# Fitting a minibinder to an anti-sigma factor antagonist

A binder for this site has to cover exposed leucines and aromatic rings while also accommodating charged arginines and the polar backbone around the end of a helix. Burying the greasy groups is favorable, but stripping water from the polar ones is costly unless they find new partners.

The target is an anti-sigma factor antagonist from Actinospica, and the binder has 72 residues. Every structure and binding outcome here is a computed prediction, with nothing measured.

Target sequence: MASMSVASAFDVRIDRSARQTVVRLIGELDLATCEHMRQAVADDALWDAPVVFDLSALKFCDSSGLRELLDLHRRAAARETPLRLAGVSAEVNRVFELTGALQYFDVYPDVAEALADPAQGSDSGSAGKSADSPES

Starting binder: MSKEEMKEEIKIIFKEILELVKDSEDLQVYAEFAEMFFNKMLKEDYSEEELEKELKQFQFMRDELKKRKENQ

The binder initially docks mainly through its second and third helices. On helix 2, Val29, Tyr30, Phe33, Met36 and Phe37 cover a surface that includes the target's Leu66, Leu70, Thr99 and Tyr104, while Glu32 pairs with target Arg67 and Arg74. On helix 3, Gln57, Phe60, Met61 and Glu64 gather around target Leu98.

All substitutions are in the binder. Each variant is built from and compared with the parent, meaning the best design up to that point.

## D26Y + E32Q

D26Y + E32Q likely makes a poorer binder than the parent. Binder Asp26, in a loop, hydrogen-bonds through its backbone to target Ser63, and Glu32 forms salt bridges with the two target arginines. The variant has no reliable docked model. Glutamine keeps glutamate's shape without its charge, a plausible cost, though the bulky tyrosine could also contribute.

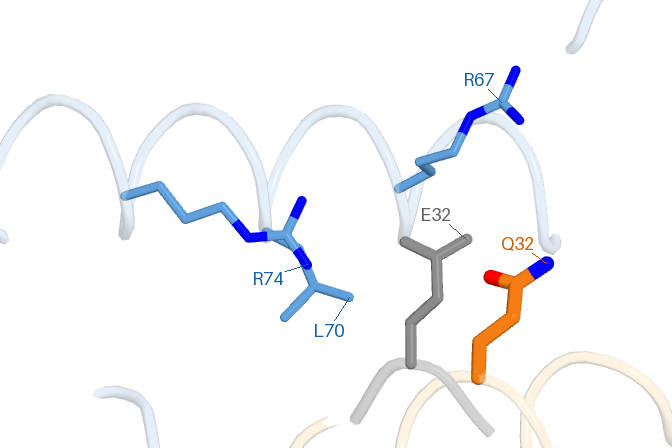
E32Q beside target Arg67, Leu70 and Arg74, with the old side chain gray, the new one orange and target residues blue. These views use one predicted model apiece and draw its polar contacts as dashes; the text counts only contacts that most of the models share.

## V29Q

With V29Q, the prediction is weaker binding. The binder's Val29 nestles against target Ser63, Leu66 and Arg67, and with glutamine there the binder cannot be placed with confidence. A longer, polar side chain probably suits this spot less well than a compact hydrocarbon.

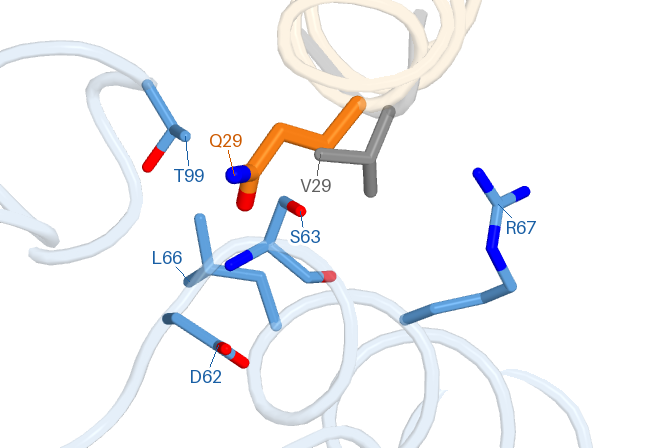
V29Q, laid onto the parent's pose, near target Ser63, Leu66 and Arg67.

## K11E + F37H

When K11E + F37H is introduced, predicted binding improves. Binder Phe37 simply rested against target Gly100 and Tyr104. Histidine keeps those contacts, reaches target Gln103, and hydrogen-bonds to Gln103, Tyr104 and the Thr99 backbone. Nearby, binder Phe33 trades target Phe105 for Tyr104, and binder Met61 leaves target Leu98.

A ring with polar nitrogens seems well suited to this partly polar corner. Position 11, on helix 1, makes no lasting target contact with either residue, so histidine is the likelier cause, although it is not tested alone. Both substitutions carry forward.

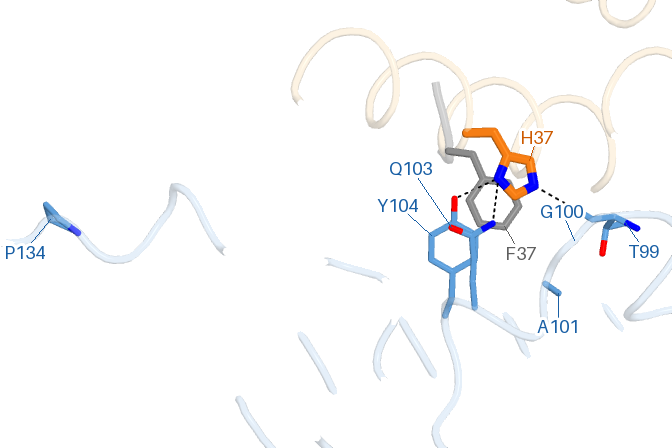
F37H among target Thr99, Gly100, Gln103 and Tyr104.

## F60L

F60L is expected to raise affinity substantially. Both the old phenylalanine and the new leucine on helix 3 lie against target Leu98, so the contacts do not explain the size of the gain. Leucine may simply fit the space more comfortably than a rigid ring. It joins the parent.

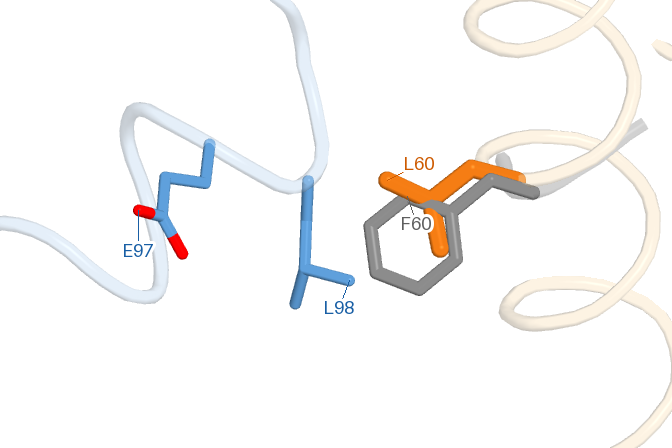
F60L next to target Glu97 and Leu98.

## Q28F + Y30D

Q28F + Y30D likely gives a much poorer binder. On helix 2, Gln28 only grazes target Arg67, while Tyr30 leans on target Thr99. No dependable pose emerges for the variant. Replacing an interface ring with a short, charged aspartate could remove packing and bury a charge, but the new phenylalanine may share the blame.

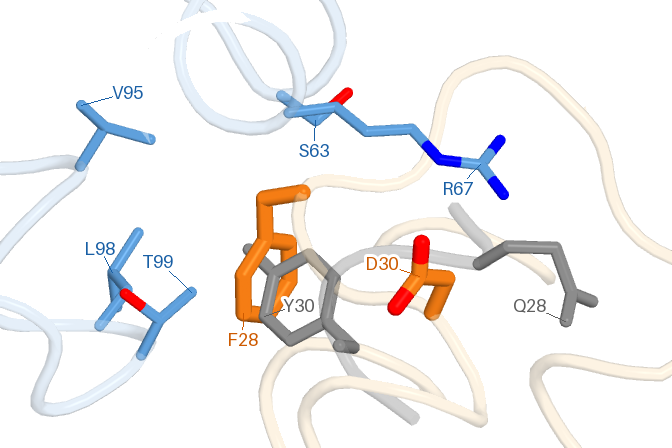
Q28F + Y30D, laid onto the parent's pose, near target Arg67, Leu98 and Thr99.

## S24R + E54D

For S24R + E54D, the prediction is stronger binding. Binder position 24, in a loop, has no persistent target contact before or after. On helix 3, Glu54 brushes target Gln103, and the shorter aspartate loses even that. These contacts leave the improvement unexplained. Both substitutions are kept.

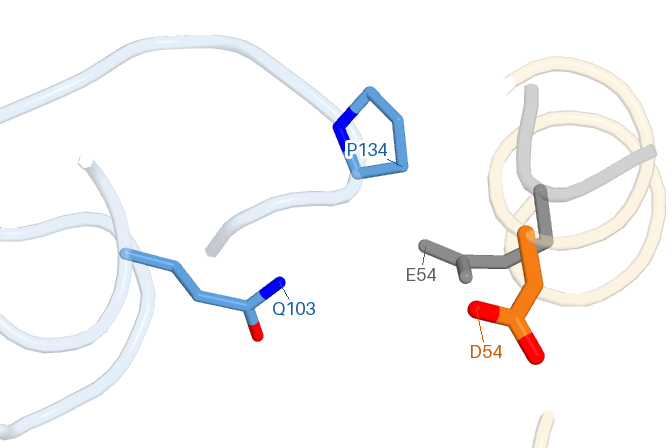
E54D with target Gln103 and Pro134.

## L27H + H37K

When L27H + H37K enters the parent, predicted binding declines sharply. Binder loop position 27 only skims target Ser63 with either side chain. Lys37 hydrogen-bonds to target Gln103 but gives up histidine's bonds to Thr99 and Tyr104, along with its packing against Gly100 and Tyr104.

Elsewhere, binder Lys40 loses its own bond to Gln103 and Leu60 leaves target Leu98, while binder Tyr30 and Gln57 gain contacts with Leu98 and Thr99, respectively. A flexible lysine is probably a poor stand-in for the ring, though its effect is not isolated.

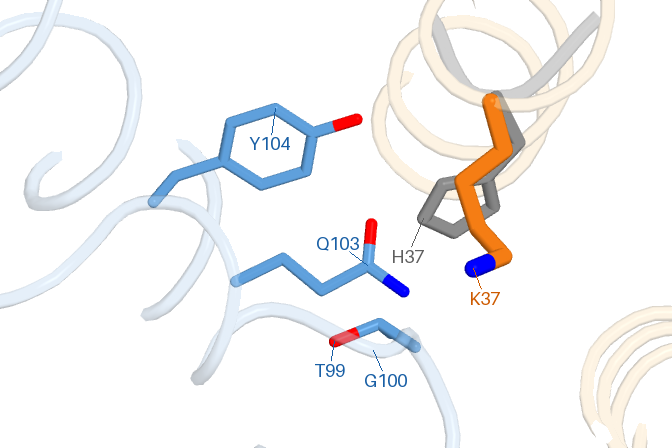
H37K facing target Thr99, Gly100, Gln103 and Tyr104.

## L51A + Q57T

L51A + Q57T is expected to lower affinity. Binder position 51, on helix 3, stays clear of the target either way. Gln57 hydrogen-bonds to the backbone of target Glu97 and Leu98 and rests against Gly100. Threonine makes only glancing contacts, and binder Leu60 loses hold of Leu98. Threonine appears too short to reach the backbone, although this pair cannot rule out a cost from alanine.

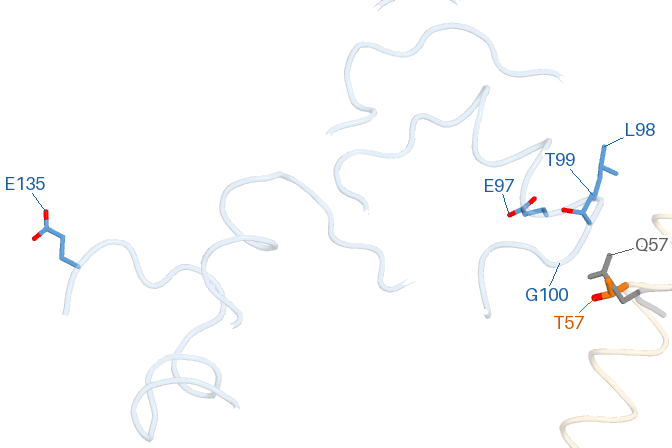
Q57T beside target Glu97, Leu98, Thr99 and Gly100.

## S2N + S47T

S2N + S47T leaves the binder likely on par with the parent. Both are mild polar swaps in binder loops that do not engage the target before or after. The parent stays as it is.

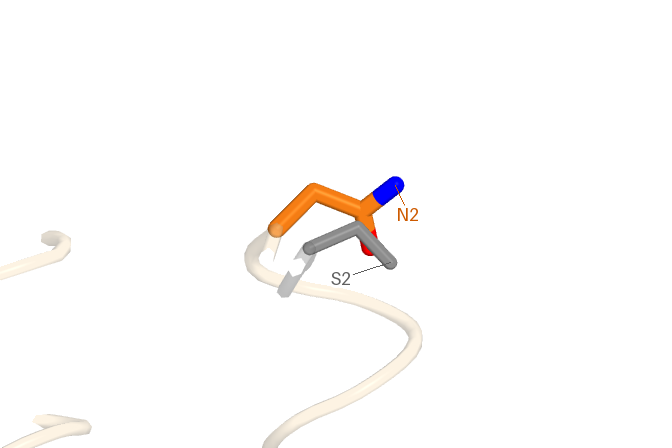
S2N, with no target residue close enough to draw.

## V29S + L60W

With V29S + L60W, the prediction is much weaker binding. The binder loses Val29, which sat against target Ser63, Leu66 and Arg67, and Leu60, which met target Leu98. The resulting pose is too uncertain to read. Serine may offer too little hydrophobic surface and tryptophan too much bulk, but their effects cannot be separated.

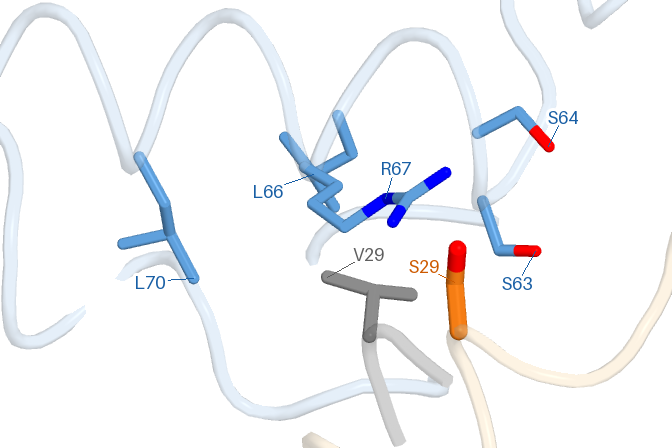
V29S near target Ser63, Leu66 and Arg67.

## E16Q + D23N

When E16Q + D23N is introduced, predicted binding holds about steady. These binder positions, on helix 1 and the following loop, have no regular target partner as either acids or amides. Removing negative charge here seems to matter little, and neither substitution is retained.

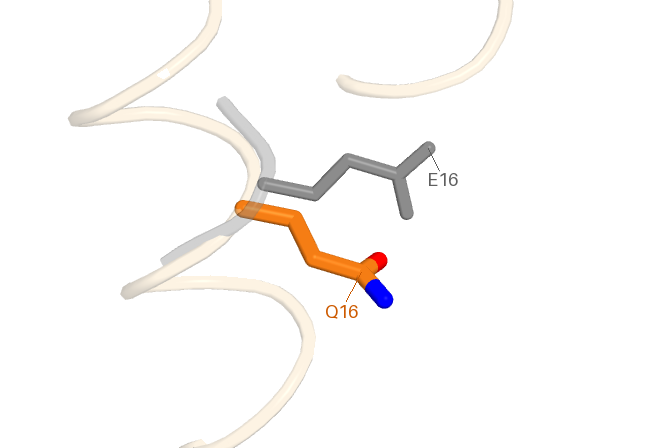
E16Q, with no target residue near enough to show.

## Q28N + H37S

Q28N + H37S is expected to lower affinity considerably. Binder Asn28 turns a faint contact with target Arg67 into a hydrogen bond. Ser37 still hydrogen-bonds to target Tyr104 but loses the Thr99 backbone bond and the ring's packing against Gly100 and Tyr104. Binder Tyr30 gains target Leu98, while Glu32 loses its packing, though not its salt bridge, with Arg67.

As with lysine, the pair suggests that hydrogen bonding alone cannot replace a ring that also fills the space.

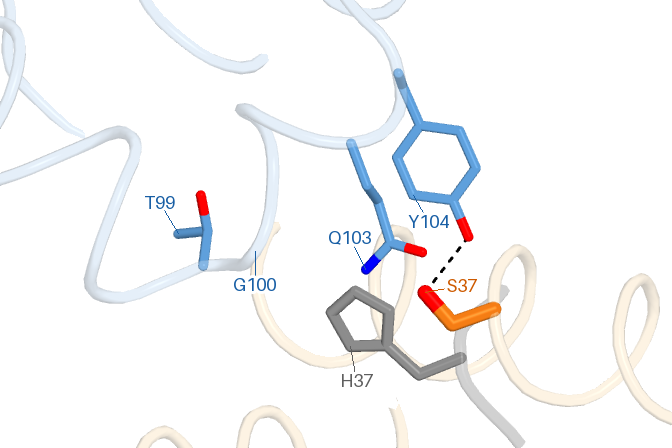
H37S beside target Thr99, Gly100, Gln103 and Tyr104.

## Q28M + E32R

Q28M + E32R likely produces a far poorer binder. Binder Met28, like glutamine, hardly meets target Arg67. Glu32 lay against target Arg67 and Leu70 and formed salt bridges with Arg67 and Arg74, whereas Arg32 puts a positive charge close to Arg67. Turning attraction into repulsion is the likeliest explanation, consistent with the earlier setback when E32Q was one of a pair.

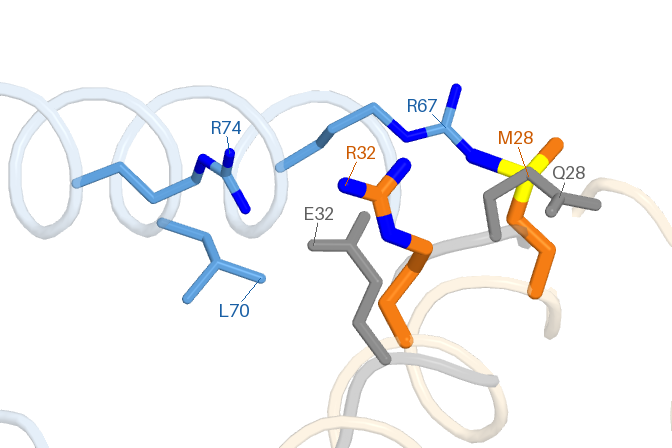
Q28M + E32R with target Arg67, Leu70 and Arg74.

## Q57H + L60V

For Q57H + L60V, the prediction is greatly weakened binding. Binder His57 keeps the hydrogen bond to the target's Leu98 backbone, exchanges the Glu97 bond for one to Gly100, and lies against Thr99 and Gly100. Val60 scarcely reaches Leu98. New contacts from binder Tyr30 to Leu98 and from His37 to target Gln103 do not compensate. Valine may be too short, though the altered bonding at 57 could also matter.

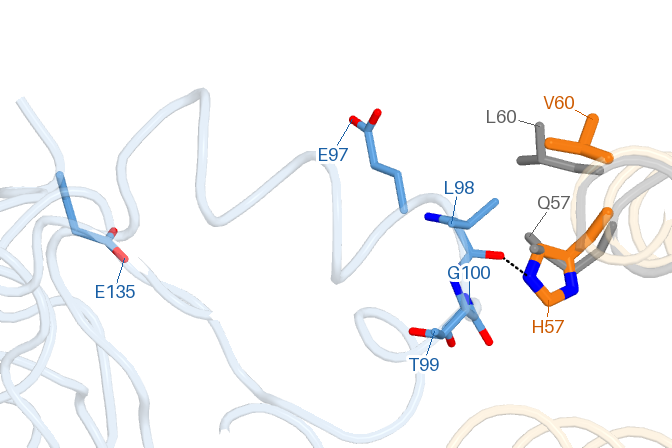
Q57H + L60V around target Glu97, Leu98, Thr99 and Gly100.

## Q57T

When Q57T is introduced alone, predicted binding declines. Glutamine's bonds to the target's Glu97 and Leu98 backbone disappear, threonine just brushes Thr99 and Gly100, and binder Leu60 again loses Leu98. This substitution is therefore enough to cause a setback without L51A, probably because glutamine's reach helps seat helix 3.

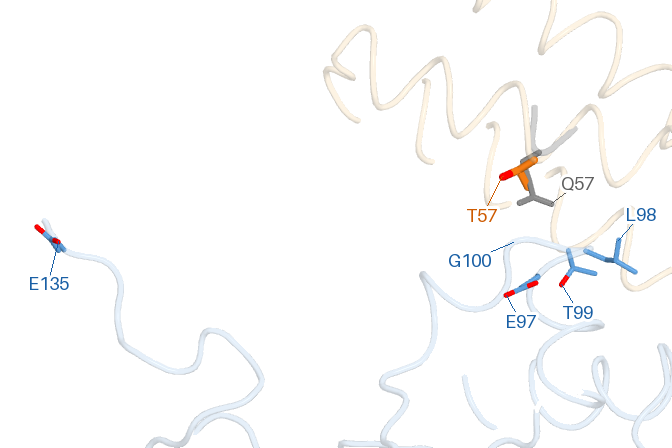
Q57T near target Glu97, Leu98, Thr99 and Gly100.

## F33Y + K53F

F33Y + K53F is expected to cut affinity sharply. Binder Phe33 sits among target Leu66, Leu70, Thr99, Ala101 and Tyr104, while Lys53 on helix 3 touches target Pro134. The variant yields no trustworthy pose. A hydroxyl in the largely nonpolar pocket around position 33 could be costly, but K53F is not tested separately.

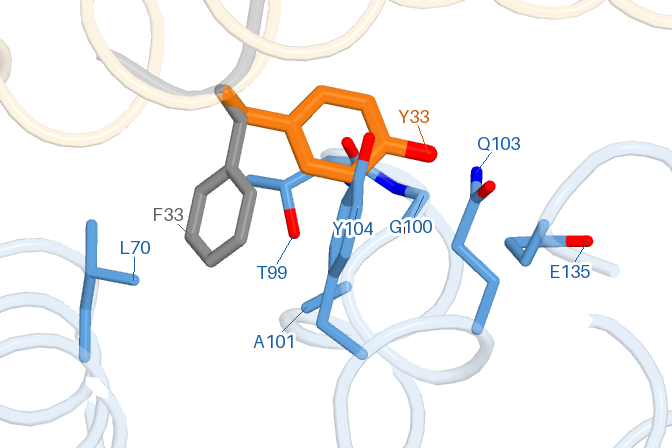
F33Y, laid onto the parent's pose, among target Leu70, Thr99, Ala101 and Tyr104.

## The resulting design

The best design overall carries K11E + S24R + F37H + E54D + F60L. It has a confidently modeled interface and is predicted to bind far better than the starting binder.

Final binder: MSKEEMKEEIEIIFKEILELVKDREDLQVYAEFAEMHFNKMLKEDYSEEELEKDLKQFQLMRDELKKRKENQ

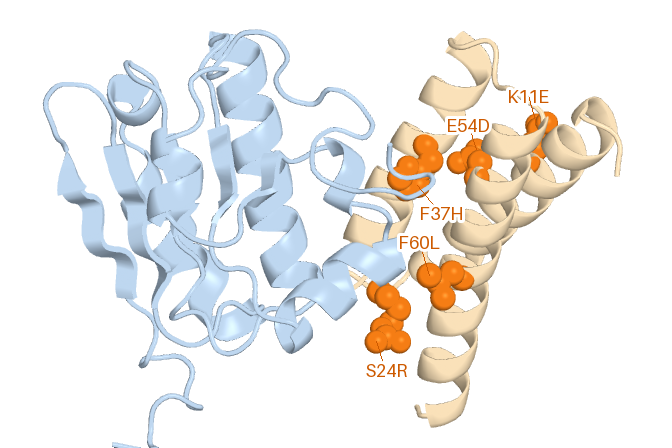
The final complex, with the target pale blue, the binder pale orange and side chains that differ from the start as orange spheres.

## What this target wants

On binder helix 2, the predictions favor a hydrophobic face with well-placed polar partners. Compact Val29 meets target Leu66, Phe33 fills the pocket by Leu66 and Leu70, and Tyr30 covers Thr99. Position 32 appears to need a negative charge for target Arg67 and Arg74. At 37, histidine combines packing with hydrogen bonds to the target's Thr99 backbone and Tyr104.

On helix 3, they favor glutamine at 57, long enough to reach the backbone of target Glu97 and Leu98, and a medium-sized aliphatic side chain, leucine, at 60 against Leu98.

Single substitutions argue against glutamine at 29, threonine at 57 and phenylalanine at 60. Paired substitutions, with less certainty, argue against serine at 29, aspartate at 30, a neutral or positive residue at 32, tyrosine at 33, lysine or serine at 37, histidine at 57, and valine or tryptophan at 60.